# Mutating a minibinder against Paenibacillus DinB

The target was the damage-inducible protein DinB from Paenibacillus.

Target sequence: MATDSQLQEREKAALLSGYAEQQYDYHVWANGKVFAGLEALPEELSFEQIQSIFPSVADALNHIYMMDEMWLVIMKGGGYEEARKVVTDLYAQGRGDSLDELRKRFALAEEKYRAFFAEGEGAAAETAPSHPQFGRLETHVYALVQHVVNHGTYHRGNISAMLRQLGHPGTPTDYIGFLFERGLR

Starting minibinder: DDDDEDDEEKLVIIELAEDALRYLDDFDFIPALPAPDEDDDSELNERIRELWEEAMEEYMERRR

Predicted structure:
Amino acid sequence: MATDSQLQEREKAALLSGYAEQQYDYHVWANGKVFAGLEALPEELSFEQIQSIFPSVADALNHIYMMDEMWLVIMKGGGYEEARKVVTDLYAQGRGDSLDELRKRFALAEEKYRAFFAEGEGAAAETAPSHPQFGRLETHVYALVQHVVNHGTYHRGNISAMLRQLGHPGTPTDYIGFLFERGLR
Amino acid sequence: DDDDEDDEEKLVIIELAEDALRYLDDFDFIPALPAPDEDDDSELNERIRELWEEAMEEYMERRR
Repeated sequence: MATDSQLQEREKAALLSGYAEQQYDYHVWANGKVFAGLEALPEELSFEQIQSIFPSVADALNHIYMMDEMWLVIMKGGGYEEARKVVTDLYAQGRGDSLDELRKRFALAEEKYRAFFAEGEGAAAETAPSHPQFGRLETHVYALVQHVVNHGTYHRGNISAMLRQLGHPGTPTDYIGFLFERGLR
Repeated sequence: DDDDEDDEEKLVIIELAEDALRYLDDFDFIPALPAPDEDDDSELNERIRELWEEAMEEYMERRR
């Protein structure tokens, strides 16, 4: 039987995991907004080479995808060596040659994340990934989900800047916009 | 056969490390770089070591 203190910790983790899943919902929504915005433009624009943090918008999108996949490996208990192998293999595949291909990659990643959230403790689980330089981090999966969401948000800001270099406004992906859309439904 | 695939993987790692040096602001990129094999004396692994050390030094410098 669990103690009262253990029950309180389980309740806290369940609440935080629910909030992390809402943050992940935002991540998916924001990625979808970016794809919709790009699909309203000539497709070659997303692959146009520019002098920026990434060589093209498509490269920035593929980077978000690769890191989402890497963090899922870690969330599932894989070590950093397994995660690095996944990133290396994904990098070797290249960024892809169409927005449709990139969209399918993001959709597959989402399916994997949703399946993971539904298994066992999901995002409430305790985890302790060990980084070769920074050591062991004792945390919960929901904190790593927050990192995935923050990382995606950071690079969507880069994509907005890149679109302005290409002569186009960025796609609105503010979290508050997500909340308003969700609340109006 | 194994040597050819090993060299192909090392070339991918080199390109990834060179990209990491270009994108030093991304925390995930630097820590995700494969560490060089300490027992591998090949020229490609030595290049990986050089890039890895440069990336880690620059990353740590920026975080000071």

All structures and binding effects described here came from computation, not from measurement.

## F29A

The first mutant cut F29, in the binder's second helix, down to alanine. In the starting design, which served as the initial reference, this ring rested against the target's H63.

The mutation was predicted to be neutral and was not kept. A29 had no lasting contact with DinB, which suggested that the ring had contributed little overall.

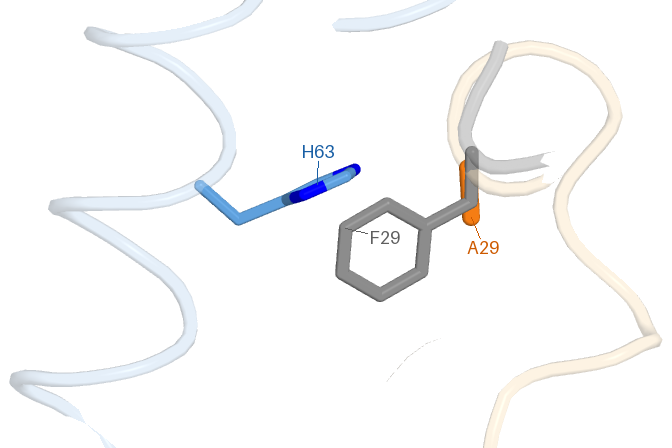
F29A beside the target's H63, with the old side chain in gray, the new one in orange and the target residue in blue. The close-ups each come from a single predicted structure, whose polar contacts are dashed; the discussion ignores those that don't recur across predictions.

## M56S

In the binder's third helix, M56 lay against the target's loop residue Q133. It was replaced with a small, polar serine.

This mutant ranked about level with the reference, which stayed in place. S56 still touched Q133 and now hydrogen-bonded to it, perhaps making up for the lost methionine surface.

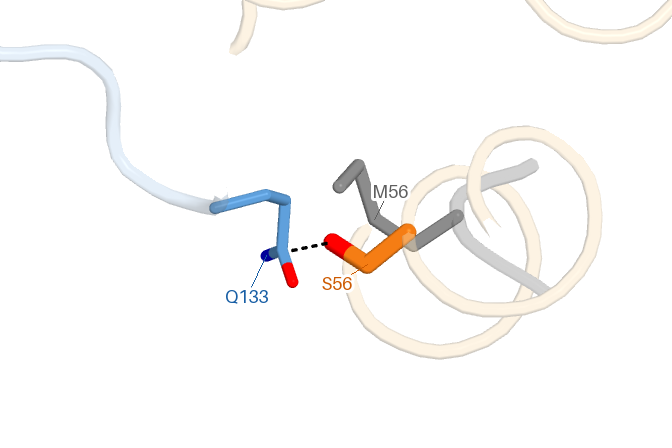
M56S next to the target's Q133.

## P34A

P34 sat in the binder loop after the second helix, in contact with DinB's R84. The mutation swapped its rigid ring for alanine.

The mutant was expected to be a stronger binder and became the reference. A34 itself made no steady contact, but the binder's M56 and R63 both gained contact with the target's F134. Proline restricts the backbone, so removing it may have let the binder settle differently against that loop.

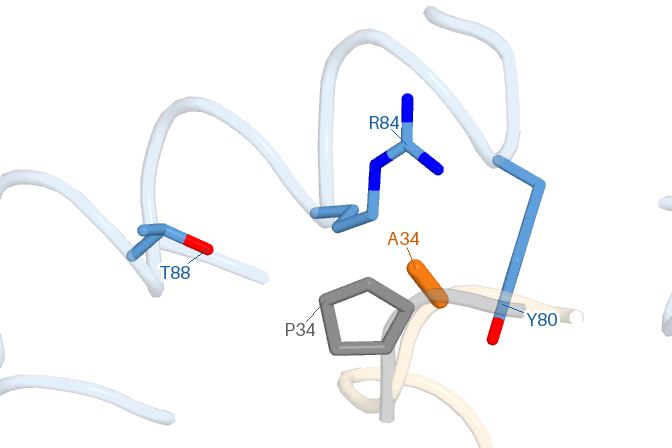
P34A with the target's Y80, R84 and T88.

## L33V

The neighboring binder residue, L33, only grazed the target's Y80. It was shortened to valine.

L33V was predicted to be strongly deleterious and was discarded. The mutant could not be placed reliably on DinB, and so slight a contact did not explain so large a loss. Valine branches close to the backbone and may have disturbed a loop shape that leucine supported.

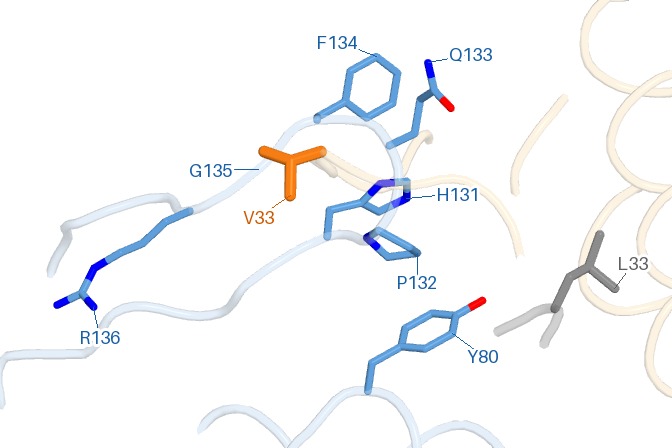
L33V laid onto the earlier design's pose, near the target's Y80 and H131 through R136.

## R22S

R22, in the binder's first helix, had no persistent contact with the target. This mutant carried serine there.

It ranked worse, with an uncertain binding position, and R22 stayed. The contacts offered no explanation. One possibility was an effect within the binder, since serine favors helices less than arginine does.

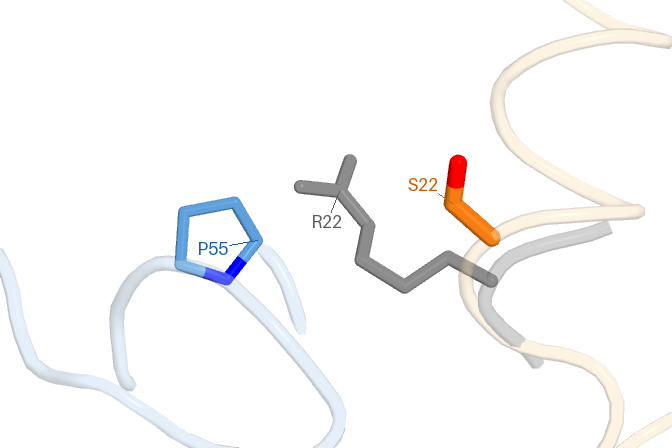
R22S and the target's P55.

## P31W

P31, in the binder's second helix, had touched DinB's H131 in the starting design but had no steady partner in the current reference. It was changed to tryptophan.

The mutation was expected to enhance affinity greatly, and it joined P34A in the reference. W31 nestled against the target's M70, W71 and I74 on a helix and P129, S130 and H131 on a loop, while its backbone hydrogen-bonded to H131. The broad indole ring probably filled a largely hydrophobic space that proline had left open.

Elsewhere, the binder's E9 gained a salt bridge to R84 and packing against K85, and its I30 met F134, although its R63 lost that residue.

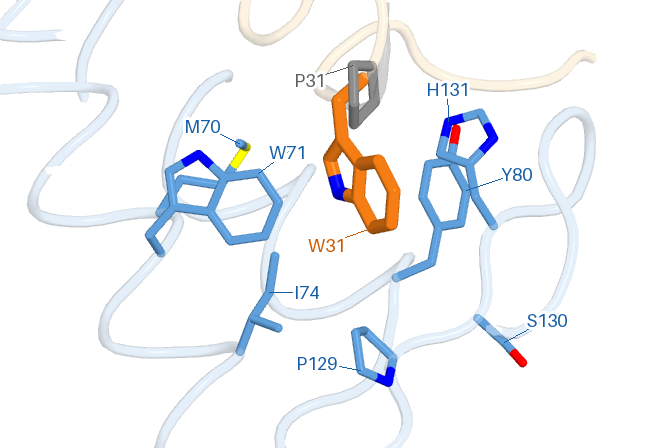
P31W among the target's M70, W71, I74, Y80, P129, S130 and H131.

## F27W

A turn away in the same binder helix, F27 leaned on the target's F134. It too was mutated to tryptophan.

The result ranked far worse and was set aside. W27 still met F134, and the binder's V12 and A34 gained contacts with Y91 and Y80, respectively. However, its E9 lost R84 and K85, and its M56 lost Q133. The larger ring may have shifted the binder at a spot that phenylalanine already filled.

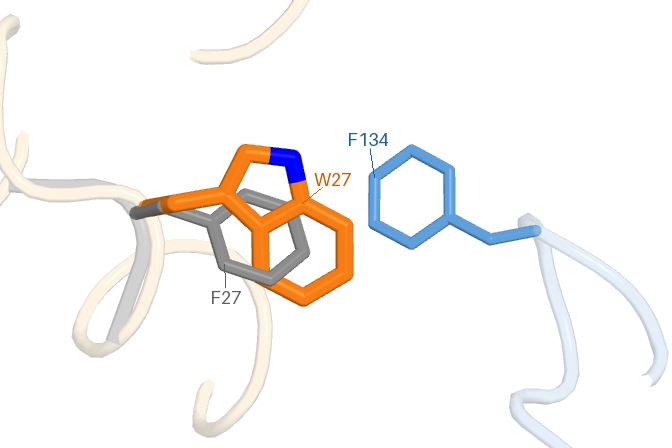
F27W against the target's F134.

## F29A and M60R

This mutant paired F29A with M60R in the binder's third helix. F29 lay against the target's H63, while M60 just brushed F134.

Together, the mutations were predicted to be neutral, and neither was carried forward. A29 only skimmed H63 and M67, as R60 did Q133. The binder's V12 gained Y91, but its D26 lost packing against H63 and its M56 lost F134. Small gains and losses may have canceled out.

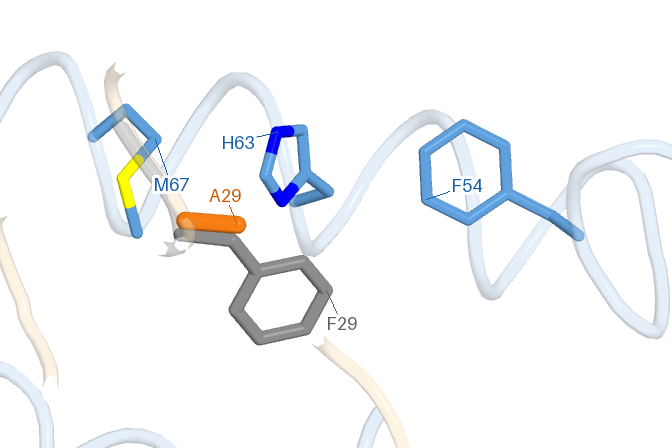
F29A with the target's F54, H63 and M67.

## Y23A and W52L

Two binder aromatics were replaced together. Y23, a loop residue lying across DinB's I53, F54 and P55, became alanine. W52, which touched the target's P132 from the third helix, became leucine.

The double mutant was expected to be a much weaker binder and was dropped. No dependable bound arrangement emerged. Losing ring surface against two separate target loops was a plausible cause, though the effect could not be assigned to either mutation.

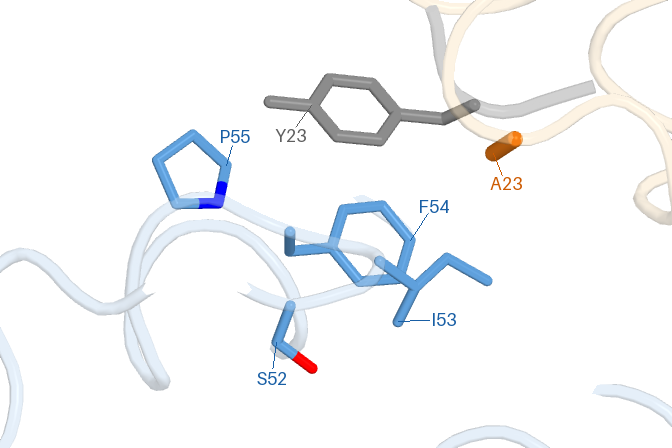
Y23A beside the target's S52, I53, F54 and P55.

## E9N

From the binder's first helix, E9 formed a salt bridge with the target's R84 and lay alongside K85. Asparagine shortened the side chain and removed its charge.

Predicted affinity hardly changed, so the reference kept E9. N9 made only glancing contact with T88, while the binder's F29 picked up M67. The salt bridge seemed dispensable, as surface ion pairs often are when water competes for them.

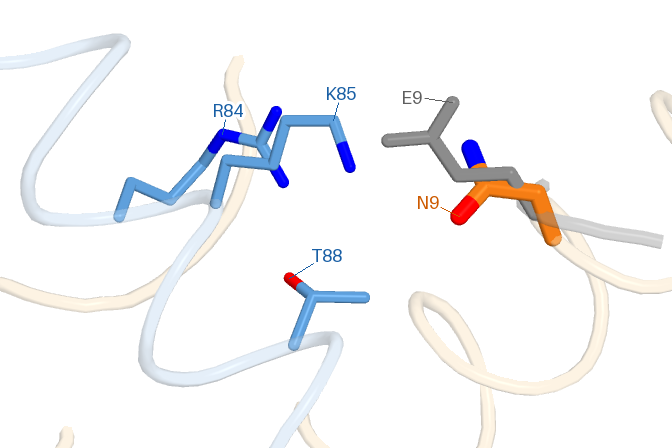
E9N near the target's R84, K85 and T88.

## V12T and F29A

V12, in the binder's first helix, sat against the target's T88 and A92. It became threonine, while the binder's F29, next to H63, again became alanine.

The pair was predicted to be beneficial, and both mutations entered the reference. T12 kept T88 and A92 and added Y91, while A29 lightly touched H63 and M67. The binder's L16 also reached T88 and its D25 hydrogen-bonded to Y154, although its D26 lost packing against H63.

Threonine resembles valine in shape but carries a hydroxyl, which may have suited this partly polar patch. F29A had looked neutral before, but V12T was never tried alone, so the gain could have needed both.

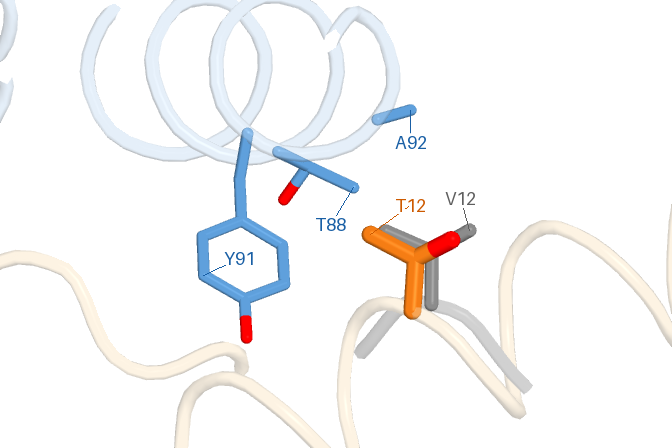
V12T with the target's T88, Y91 and A92.

## L33K

By now, the backbone of the binder's L33 formed a hydrogen bond with DinB's Y80. This mutant put a positively charged lysine at that position.

A large reduction in affinity was expected, and leucine was retained. The modelled complex was too uncertain to show new contacts. Since both valine and lysine had fared badly, neither branching nor charge alone seemed to be the problem. The loop probably depended on leucine's particular shape and hydrophobicity.

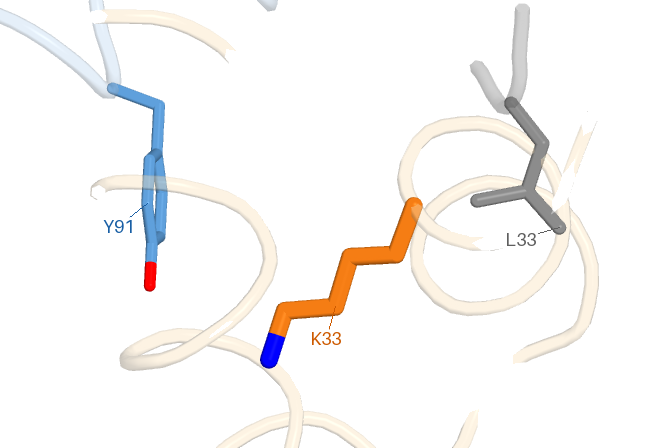
L33K laid onto the earlier design's pose, with the target's Y91.

## M56E

The binder's M56 now touched both Q133 and F134 on the target. It was exchanged for negatively charged glutamate.

This mutant ranked worse and was not adopted. E56 touched and hydrogen-bonded to Q133, which the binder's W52 also reached. But binder positions 56 and 60 both lost F134, and L16 lost T88. Serine had made a similar hydrogen bond at no predicted cost, before M56 had any F134 contact to give up. The loss of nonpolar packing, or the added charge, was therefore a likely cause.

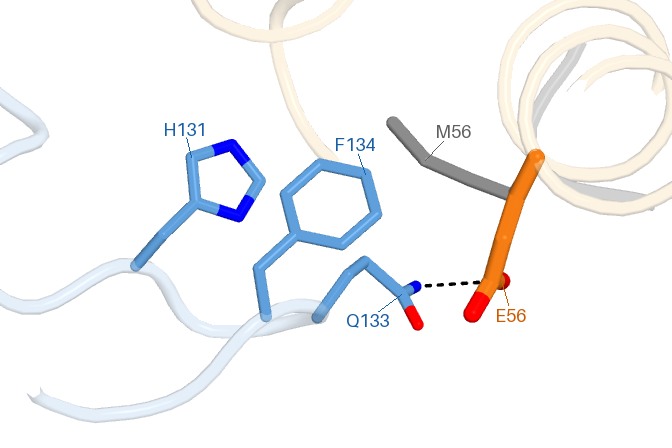
M56E near the target's H131, Q133 and F134.

## E15K and R22P

Both mutations fell in the binder's first helix. E15, which lay against the target's Y91, had its charge reversed, and R22, in faint contact with S52, became proline.

The combination was predicted to be deleterious, leaving the reference unchanged. K15 still met Y91, and P22 had no stable partner. The binder lost its contacts from T12 to Y91, L16 to T88 and D25 to Y154. Proline may have distorted the end of the helix, consistent with the R22S result, but the charge reversal could also have contributed.

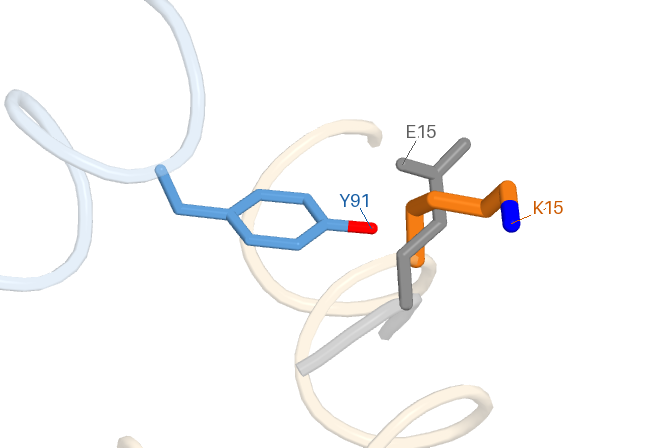
E15K beside the target's Y91.

## A32L

A32, in the binder's second helix, rested against DinB's V87. It was enlarged to leucine.

The mutation was expected to reduce affinity sharply and was rejected. L32 reached M67 and M70 as well as V87, and the backbones of binder residues 31, 32 and 34 hydrogen-bonded to Y80. Meanwhile, the binder's first helix lost its links from E9 to R84, T12 to A92 and L16 to V87. The extra bulk may have pried that helix away, outweighing the local gains.

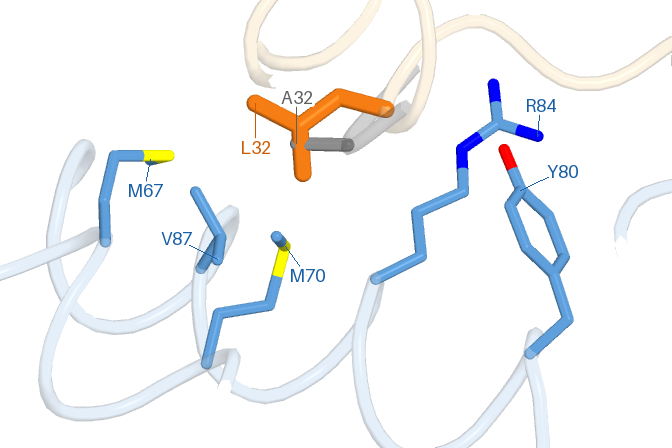
A32L among the target's M67, M70, Y80, R84 and V87.

## What the predictions favored for DinB

The best design carried V12T, F29A, P31W and P34A. It ranked far better than the start, and its interface was predicted with confidence.

Final minibinder: DDDDEDDEEKLTIIELAEDALRYLDDFDAIWALAAPDEDDDSELNERIRELWEEAMEEYMERRR

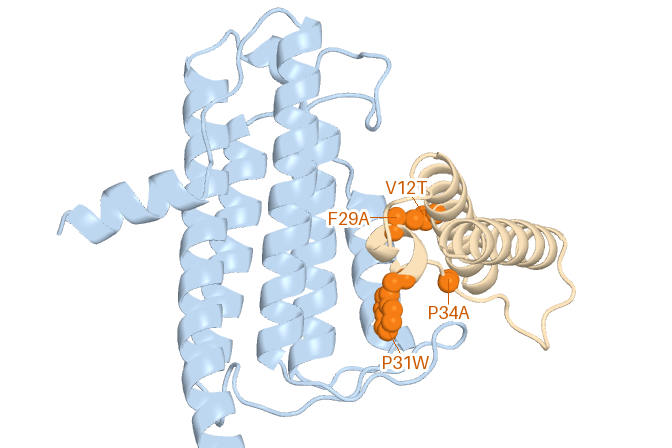
The final complex, with DinB in pale blue, the binder in pale orange and the side chains that differ from the start as orange spheres.

Above all, the predictions favored a large aromatic at binder position 31, spanning the target's M70, W71 and I74 and the loop around H131. Nearby, the binder's D26 hydrogen-bonded to H63, H151 and H155, and its D28 to W71 and H147. These aspartates looked central, though neither was mutated.

The target's loop from P132 to F134 appeared to prefer nonpolar partners, supplied by the binder's F27, I30, W52, M56, Y59 and M60. The target helix around Y91 took a mixed surface of T12, E15, L16 and D19, while the binder's aromatic Y23 covered I53 and F54. Alanine suited binder positions 32 and 34 and sufficed at 29, leucine was preferred at 33, and the charge at 9 seemed optional.

The predictions argued against extra bulk at 27 or 32, valine or lysine at 33, serine at 22 and glutamate at 56. They also disfavored combining E15K with R22P, or removing the rings at 23 and 52 together. Added bulk was favored where the target seemed to have room for it, as at position 31.